# Designing a minibinder against ribose-5-phosphate isomerase RpiA

The target, ribose-5-phosphate isomerase RpiA from Paenibacillus (possibly one domain of it): MRIRAVASSAASEELAVQLGIPIVPFAGVDEIDMTIDGADEVDACFNLIKGGGGALLREKILAANSRKLVIIVDETKQVERLGKFPLPVEIIPFAAQLTLRQLRKLGCDPEIRTAAGGQNFITDNDNLIADCRFGAISDPKETSLALNRIPGVVENGLFCAMTDTLIVGHADGRVTAADRP

The starting binder, 65 residues long: MDDDDDDREYLIEMGKLFLKFKKSSKNSSSEEQKEFAKKLMEAAIEMFEDDDDDEEVYVHISFKF

Structure prediction before any mutation:
């Protein structure tokens, strides 16, 4: 058995080098066997909010091309309904204020993410993040589809029907692991 | 999804590593985050070890938790 890594960032590259694991270009990869990731929220159906770190598009591409997506969270990330965490939505910069207006029509309060210096946060894909406060998302799958129909939206932080295994670290030190119901 | 009991022990190990990282991260540096990700990768590698298998296995670990 030969272990190979694919890298979504410079930090992932540094890790693979430190472990002596060869990194391969994506053109040579048919499928990723396992992606291990975190989440900002997870519901009882294993739907997620991701993208608090600004990398949702690359995270979703890798997750969608993985045989197994393993999510590790502490128990504070488990929620009855997604949406208390503002939903990150990656948008192109062109006419972004028009795109925000369309996002608002879906029932959220969108805000362009800023970086530490006060300028707009820019993703690795040269895009913006709109942090969309829904409060509660009753149908994550339909919301995700509706968001992606808006011109100017690249992707959103709702990861539906993608999580295979959820690992939860509990405050009392217990660990639970469950496969998607 | 046909996970066996051996895979489950590695999943539990990953959760224990995460709790240890969370406990120490009140003062954590990027070095502690890299060490956590390193140990996660090592655990994932152990899930796929098979002395009868010549197949290539591709793994990705997000750096941000």
């Amino acid at each position: 058995m030969r272990i190979r890594a694919v890298a979504s960032s410079a930090a992932s590259e540094e890790l693979a080098v430190q472990l002596g694991i060869p990194i391969v270009p994506f053109a040579g990869v048919d499928e990723i066997d396992m992606t291990i990731d975190g989440a900002d929220e997870v519901d009882a159906c294993f739907n997620l909010i991701k993208g608090g770190g600004g990398a949702l598009l690359r995270e979703k591409i890798l997750a969608a091309n993985s045989r197994k997506l393993v999510i590790i969270v502490d128990e504070t990330k488990q929620v009855e309904r997604l949406g208390k965490f503002p939903l990150p939505v990656e948008i192109i910069p062109f006419a972004a204020q028009l795109t925000l207006r369309q996002l608002r029509k879906l029932g959220c309060d969108p805000e362009i993410r800023t970086a530490a210096g006060g300028q707009n946060f820019i993703t690795d894909n040269d895009n913006l993040i709109a942090d969309c406060r829904f409060g509660a998302i009753s149908d994550p799958k339909e919301t995700s589809l509706a968001l992606n129909r808006i011109p100017g939206v690249v992707e959103n932080g709702l990861f539906c029907a993608m999580t295979d295994t959820l690992i939860v670290g509990h405050a009392d030190g217990r660990v639970t692991a469950a496969d998607r119901p | 999804m046909d996970d066996d009991d051996d895979d489950r022990e590695y999943l539990i190990e990953m959760g224990k590593l995460f709790l240890k990282f969370k406990k120490s991260s009140k003062n954590s540096s990027s070095e502690e985050q890299k060490e956590f990700a390193k140990k996660l990768m090592e655990a994932a590698i152990e899930m796929f070890e098979d002395d009868d298998d010549d197949e290539e296995v591709y793994v990705h670990i997000s750096f941000k938790f």

The site combined target strands around Ile3, Met34, Ile36, Ile72 and Ile167 with a helical surface around Leu15 and Leu19. Two binder helices lay against it, while a binder strand formed backbone hydrogen bonds with target residues 2 to 6 and 33 to 36.

All structures and effects described here were computed from a model of the complex, not measured. Each variant was made from the incumbent, the best design so far, and compared with it. Residues belong to the binder unless assigned to the target.

## Phenylalanine 48 to tyrosine, glutamate 56 to aspartate

This pair was predicted to be tolerated, and the starting design remained the incumbent. In the second helix, Tyr48 kept the ring's contact with target Met1 and Met34 but lost target Asp33. On the strand, Asp56 retained the salt bridge to target Arg4 and added one to target Arg2, so either acid appeared to suit this basic patch.

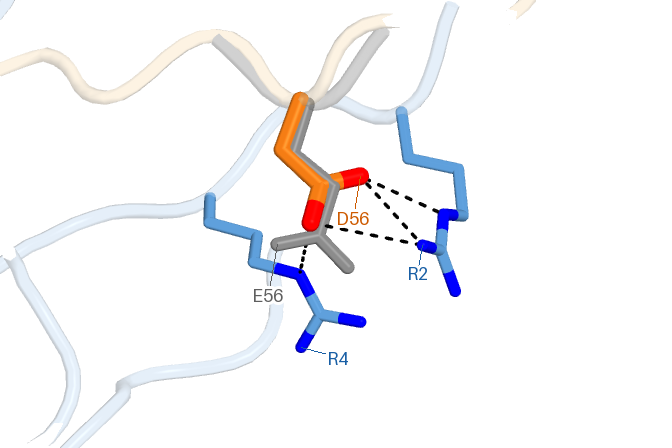
Glutamate 56 to aspartate beside target Arg2 and Arg4, with the old side chain gray, the new one orange and target residues blue. The close-ups each come from a single predicted structure, whose polar contacts are dashed; the discussion ignores those that don't recur across predictions.

## Leucine 11 to tyrosine, phenylalanine 48 to tyrosine, phenylalanine 63 to glutamate

The variant scored above the incumbent and replaced it. In the first helix, Leu11 had rested against target Thr165, Ile167 and Ala177. Tyr11 gave up the alanine, reached target Val70 and hydrogen bonded to target Lys68, a plausible fit for a hydrophobic ring with a polar tip. In the terminal loop, Glu63 stayed against target Ala11 and added a hydrogen bond to target Ser9. Tyr48 behaved as before, and no single substitution could be credited.

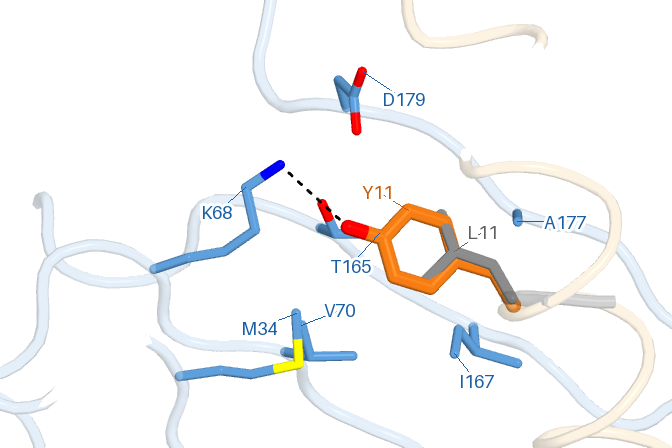
Leucine 11 to tyrosine, with target Lys68, Val70, Thr165 and Ile167.

## Tyrosine 11 to phenylalanine, glycine 15 to phenylalanine

These substitutions were predicted to be severely damaging and were discarded. Gly15 had only grazed target Ile167 and Val175, whereas Phe15 pressed against both, as well as target Ile72, Val73 and Gly169. Phe11 lost the bond to target Lys68 and shifted to target Ile36, and Arg8 lost its backbone partner, target Ala177. The added bulk may have displaced the helix, although the missing hydroxyl could also have mattered.

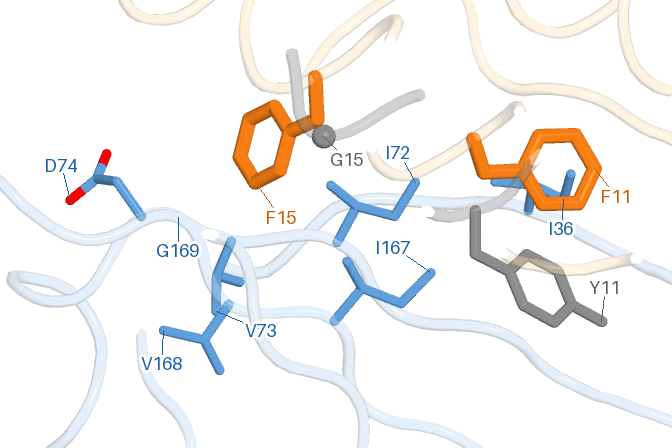
Tyrosine 11 to phenylalanine and glycine 15 to phenylalanine near target Ile36, Ile72 and Ile167, with the old binder laid onto the new pose.

## Tyrosine 58 to lysine, glutamate 63 to alanine

The result was level with the incumbent, which stayed. Lys58 lost the ring's contacts with target Arg4 and Val24 but preserved the strand's backbone bonds to target Asp33 and Met34. Ala63 gave up the hydrogen bond to target Ser9. That bond thus seemed dispensable, pointing indirectly to Tyr11 as a source of the earlier gain.

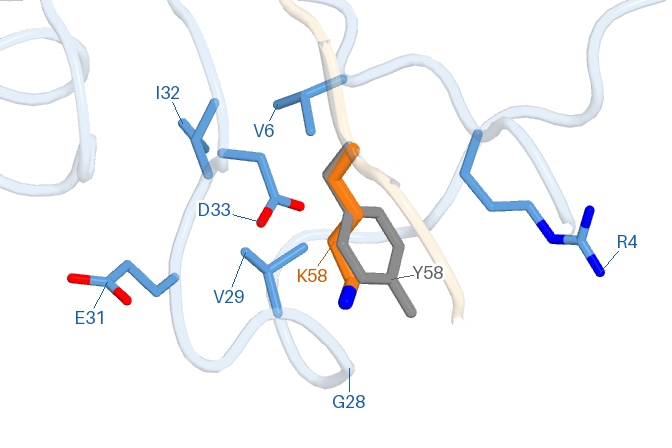
Tyrosine 58 to lysine, with target Arg4, Val29 and Asp33.

## Glutamate 55 to threonine, valine 59 to methionine

Both were predicted to be tolerated together, and neither was kept. Loop residue Glu55 had scarcely met target Arg2, while Thr55 formed a backbone bond with it. Met59 extended from the strand to target Ile3 and Met34 and added a backbone bond to target Val6. These extra contacts brought no clear benefit.

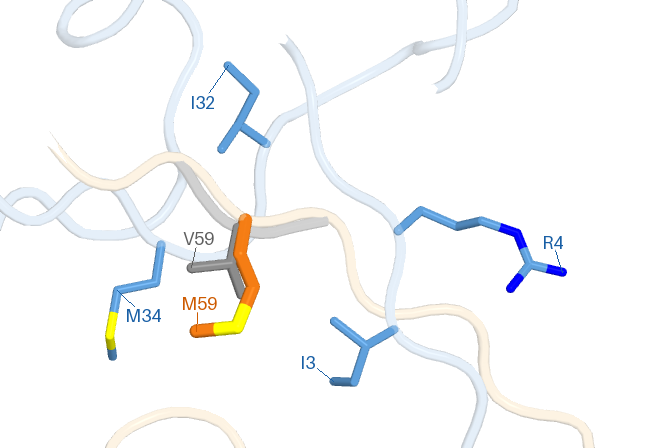
Valine 59 to methionine, with target Ile3 and Met34.

## Methionine 14 to leucine, glutamate 55 to glutamine, valine 57 to glycine

This variant scored far below the incumbent and was dropped. Leu14, in the first helix, held target Ile167 but lost target Ile36. Gly57 retained its backbone bonds but had no side chain to cover target Ile3 and Asp33, and glycine generally destabilizes strands. Gln55 gained contact with target Met1 and Arg2, making the two hydrophobic losses the likelier causes.

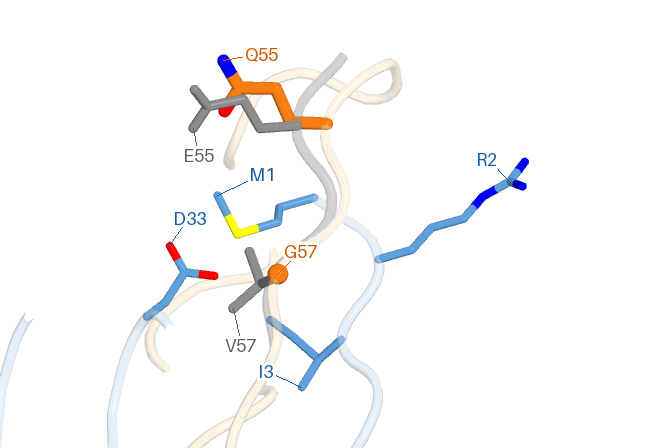
Valine 57 to glycine and glutamate 55 to glutamine, with target Met1, Arg2, Ile3 and Asp33.

## Aspartate 4 to histidine, alanine 37 to leucine, glutamate 55 to leucine

The predicted effect was neutral, leaving the incumbent in place. His4 removed a negative charge from beside target Asp179. In the second helix, Leu37 reached target Leu15, which alanine had only brushed, and Leu55 made the backbone bond to target Arg2. Each looked chemically reasonable, but these positions were probably peripheral.

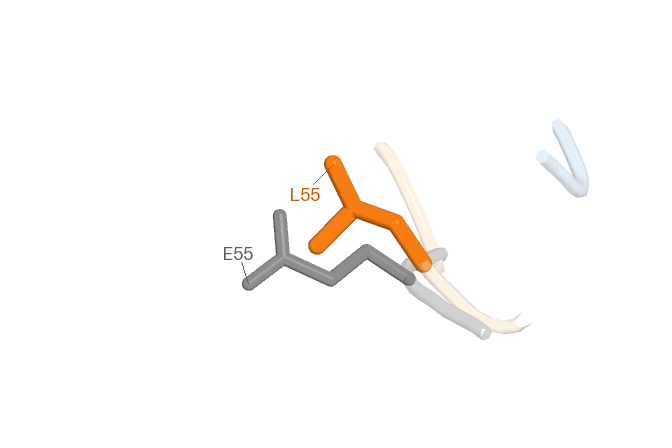
Glutamate 55 to leucine, with no target residue near enough to be drawn.

## Lysine 38 to arginine, glutamate 55 to tryptophan

This pair was predicted to be damaging and was set aside. Lys38 had lain across target Leu15 and Leu19 from the second helix, but Arg38 touched only Leu19. Trp55 settled against target Met1. Either larger side chain might have fitted poorly, and the contacts did not show which.

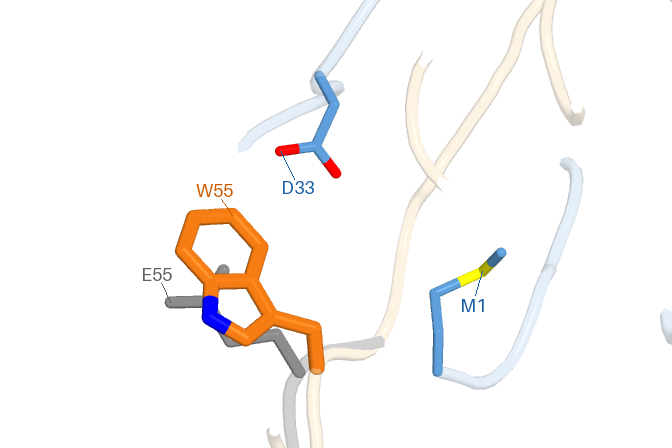
Glutamate 55 to tryptophan, with target Met1 and Asp33.

## Valine 59 to leucine, isoleucine 61 to valine

These strand substitutions were predicted to be advantageous, and the variant became the incumbent. Leu59 added contact with target Ile3 while keeping its backbone bond to target Arg4. The smaller Val61 still met target Ile36, and neighboring His60 gained target Thr35. Met59 had also reached that same Ile3 without benefit, so the gain may have reflected leucine's shape, the trimming at position 61, or both.

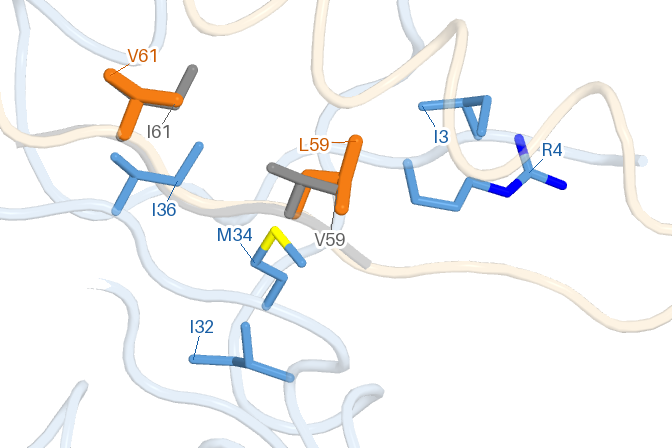
Valine 59 to leucine and isoleucine 61 to valine, with target Ile3, Met34 and Ile36.

## Tyrosine 11 to arginine, lysine 22 to arginine, aspartate 51 to glutamate

The variant scored below the incumbent and was not retained. Arg11 formed a salt bridge with target Asp179, and Arg22, also in the first helix, formed one with target Asp74. However, they placed positive charge near target Lys68 and Lys77, respectively. The tyrosine's hydrogen bond and its contact with target Val70 disappeared, as did Arg8's bond to target Ala177, and loop residue Glu51 lost target Met1. These costs apparently outweighed the salt bridges.

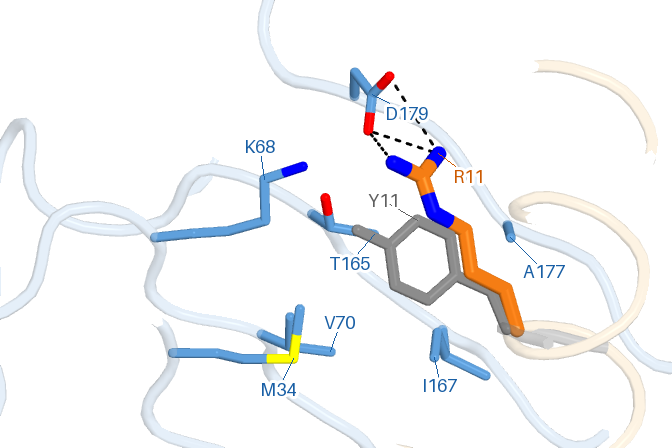
Tyrosine 11 to arginine, with target Lys68, Val70 and Asp179.

## Alanine 37 to arginine, histidine 60 to tyrosine

Predicted to be tolerated, this pair did not displace the incumbent. Arg37 reached target Leu15, as leucine had. On the strand, Tyr60 lost target Val6 and Thr35 but preserved histidine's hydrogen bond to target Ser8, its contact with target Leu62 and its backbone pairing. Either polar ring seemed adequate.

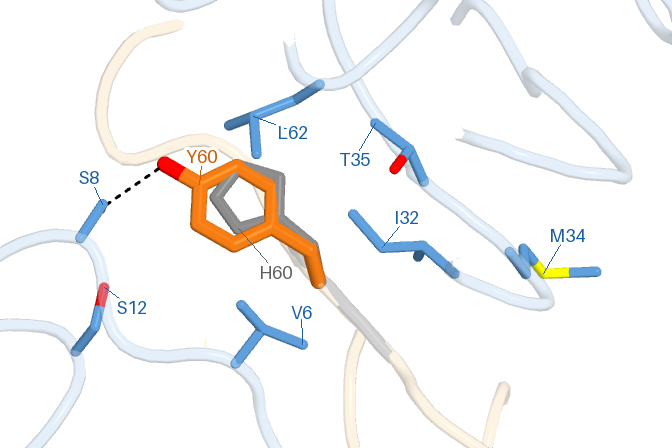
Histidine 60 to tyrosine, with target Val6, Ser8, Thr35 and Leu62.

## Aspartate 5 to arginine, aspartate 53 to valine

The variant scored about the same as the incumbent and was left behind. Position 5 had no stable target partner with either charge. Loop residue Asp53 had been at the fringe of target Met1, and Val53 bonded to it through the backbone, which requires no particular side chain.

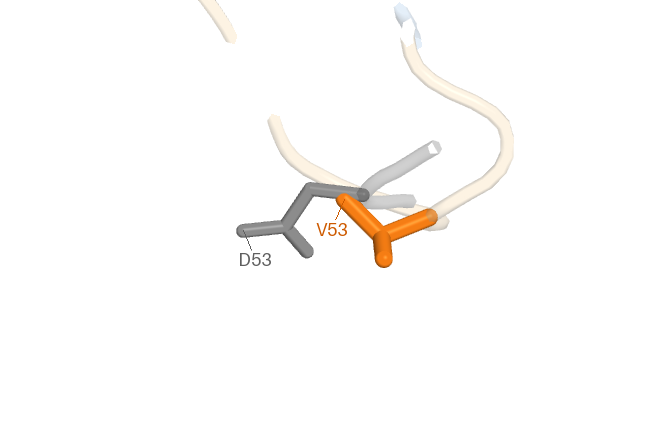
Aspartate 53 to valine, with no target residue close enough to appear.

## Phenylalanine 18 to isoleucine, lysine 38 to arginine, leucine 59 to lysine

This combination was predicted to be severely damaging and was rejected. The binder could not be placed reliably, so only the old contacts offered clues. Phe18, in the first helix, had covered target Ile72, Val73 and Asp74, and Leu59 had met target Ile3. Removing the ring or putting charge into a hydrophobic spot could have been responsible, and Arg38 had already appeared in a lower-scoring variant.

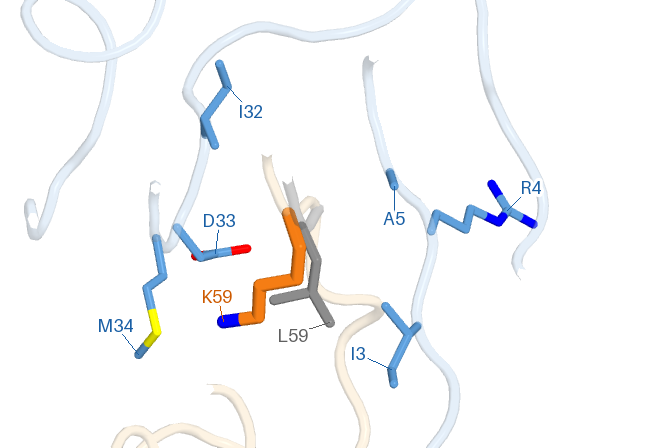
Leucine 59 to lysine, with target Ile3, Ala5 and Met34.

## Alanine 37 to arginine, lysine 38 to alanine

These substitutions were predicted to be tolerated, and the incumbent stood. Ala38 largely withdrew from target Leu15 and Leu19, while Arg37 again reached that Leu15. Either the lysine's contacts mattered little or its new neighbor compensated.

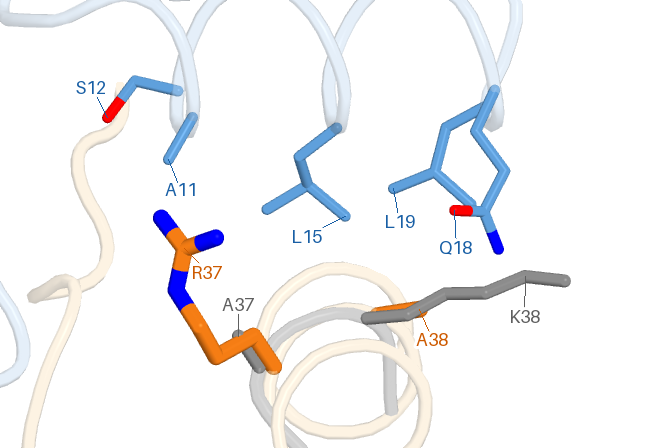
Alanine 37 to arginine and lysine 38 to alanine, with target Leu15, Gln18 and Leu19.

## Isoleucine 12 to leucine, histidine 60 to tyrosine

This variant scored on a par with the incumbent and was not adopted. Leu12, in the first helix, kept target Val175 and added target Thr176. Tyr60 again preserved the bond to target Ser8 and the strand pairing, consistent with both changes being conservative.

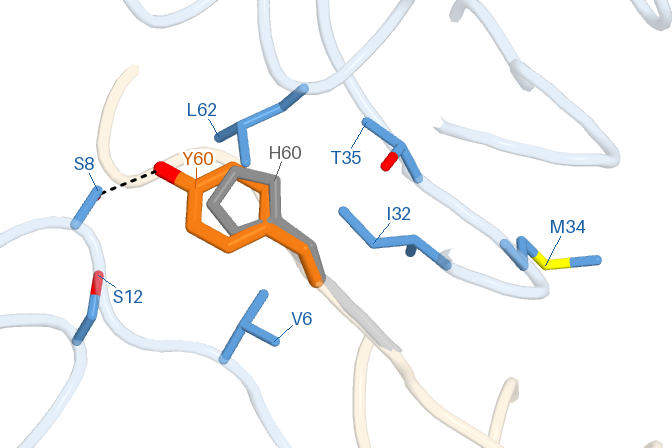
Histidine 60 to tyrosine, with target Ser8, Met34 and Leu62.

## Lysine 16 to phenylalanine, alanine 37 to isoleucine, phenylalanine 65 to tryptophan

The variant fell far below the incumbent and was discarded. No trustworthy arrangement of the complex emerged. Lys16 and Ala37 had only skimmed target Val175 and Leu15, respectively, whereas terminal Phe65 had nestled against target Ile36, Asp37 and Gly38. Tryptophan may have been too large there, but the other substitutions could not be excluded.

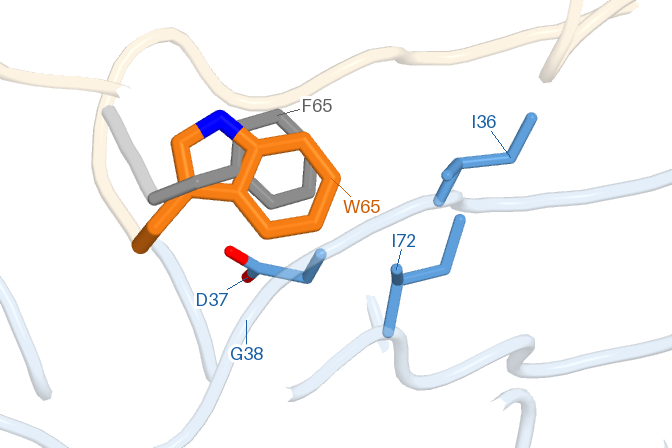
Phenylalanine 65 to tryptophan, with target Ile36, Asp37, Gly38 and Ile72.

## The final design and what the target wants

The best design overall: MDDDDDDREYYIEMGKLFLKFKKSSKNSSSEEQKEFAKKLMEAAIEMYEDDDDDEEVYLHVSEKF

It carried Tyr11, Tyr48, Leu59, Val61 and Glu63, scored far above the start, and had a confidently predicted interface.

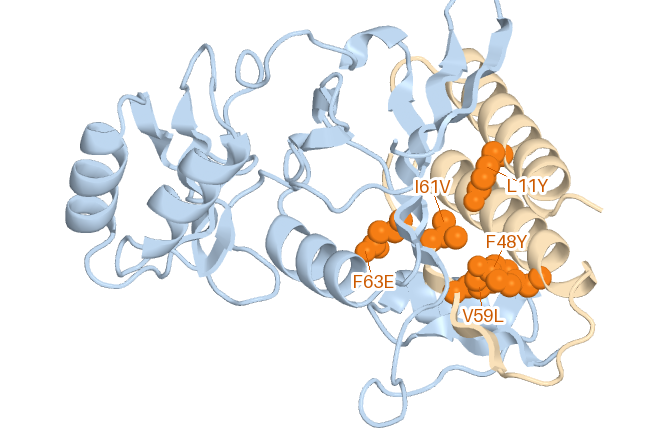
The whole final complex, target pale blue and binder pale orange, with side chains that differ from the start as orange spheres.

The predictions favored a binder strand paired with the target backbone, bearing aliphatic side chains at 57, 59 and 61 against target Ile3 and Ile36, and a polar ring at 60 near target Ser8. In the first helix they favored tyrosine at 11 beside target Lys68 and Val70, with Gly15, Met14 and Phe18 retained along the hydrophobic surface around target Ile72 and Ile167. Positions 55, 58 and 63 appeared more permissive.

The changes to avoid, though all were tested in combination, were bulk at 15, 55 or 65, glycine at 57, lysine at 59, arginine at 38, and replacement of Tyr11, Met14 or Phe18. Preserving the close fit of the strand and first helix mattered more to predicted binding than adding contacts at the edges.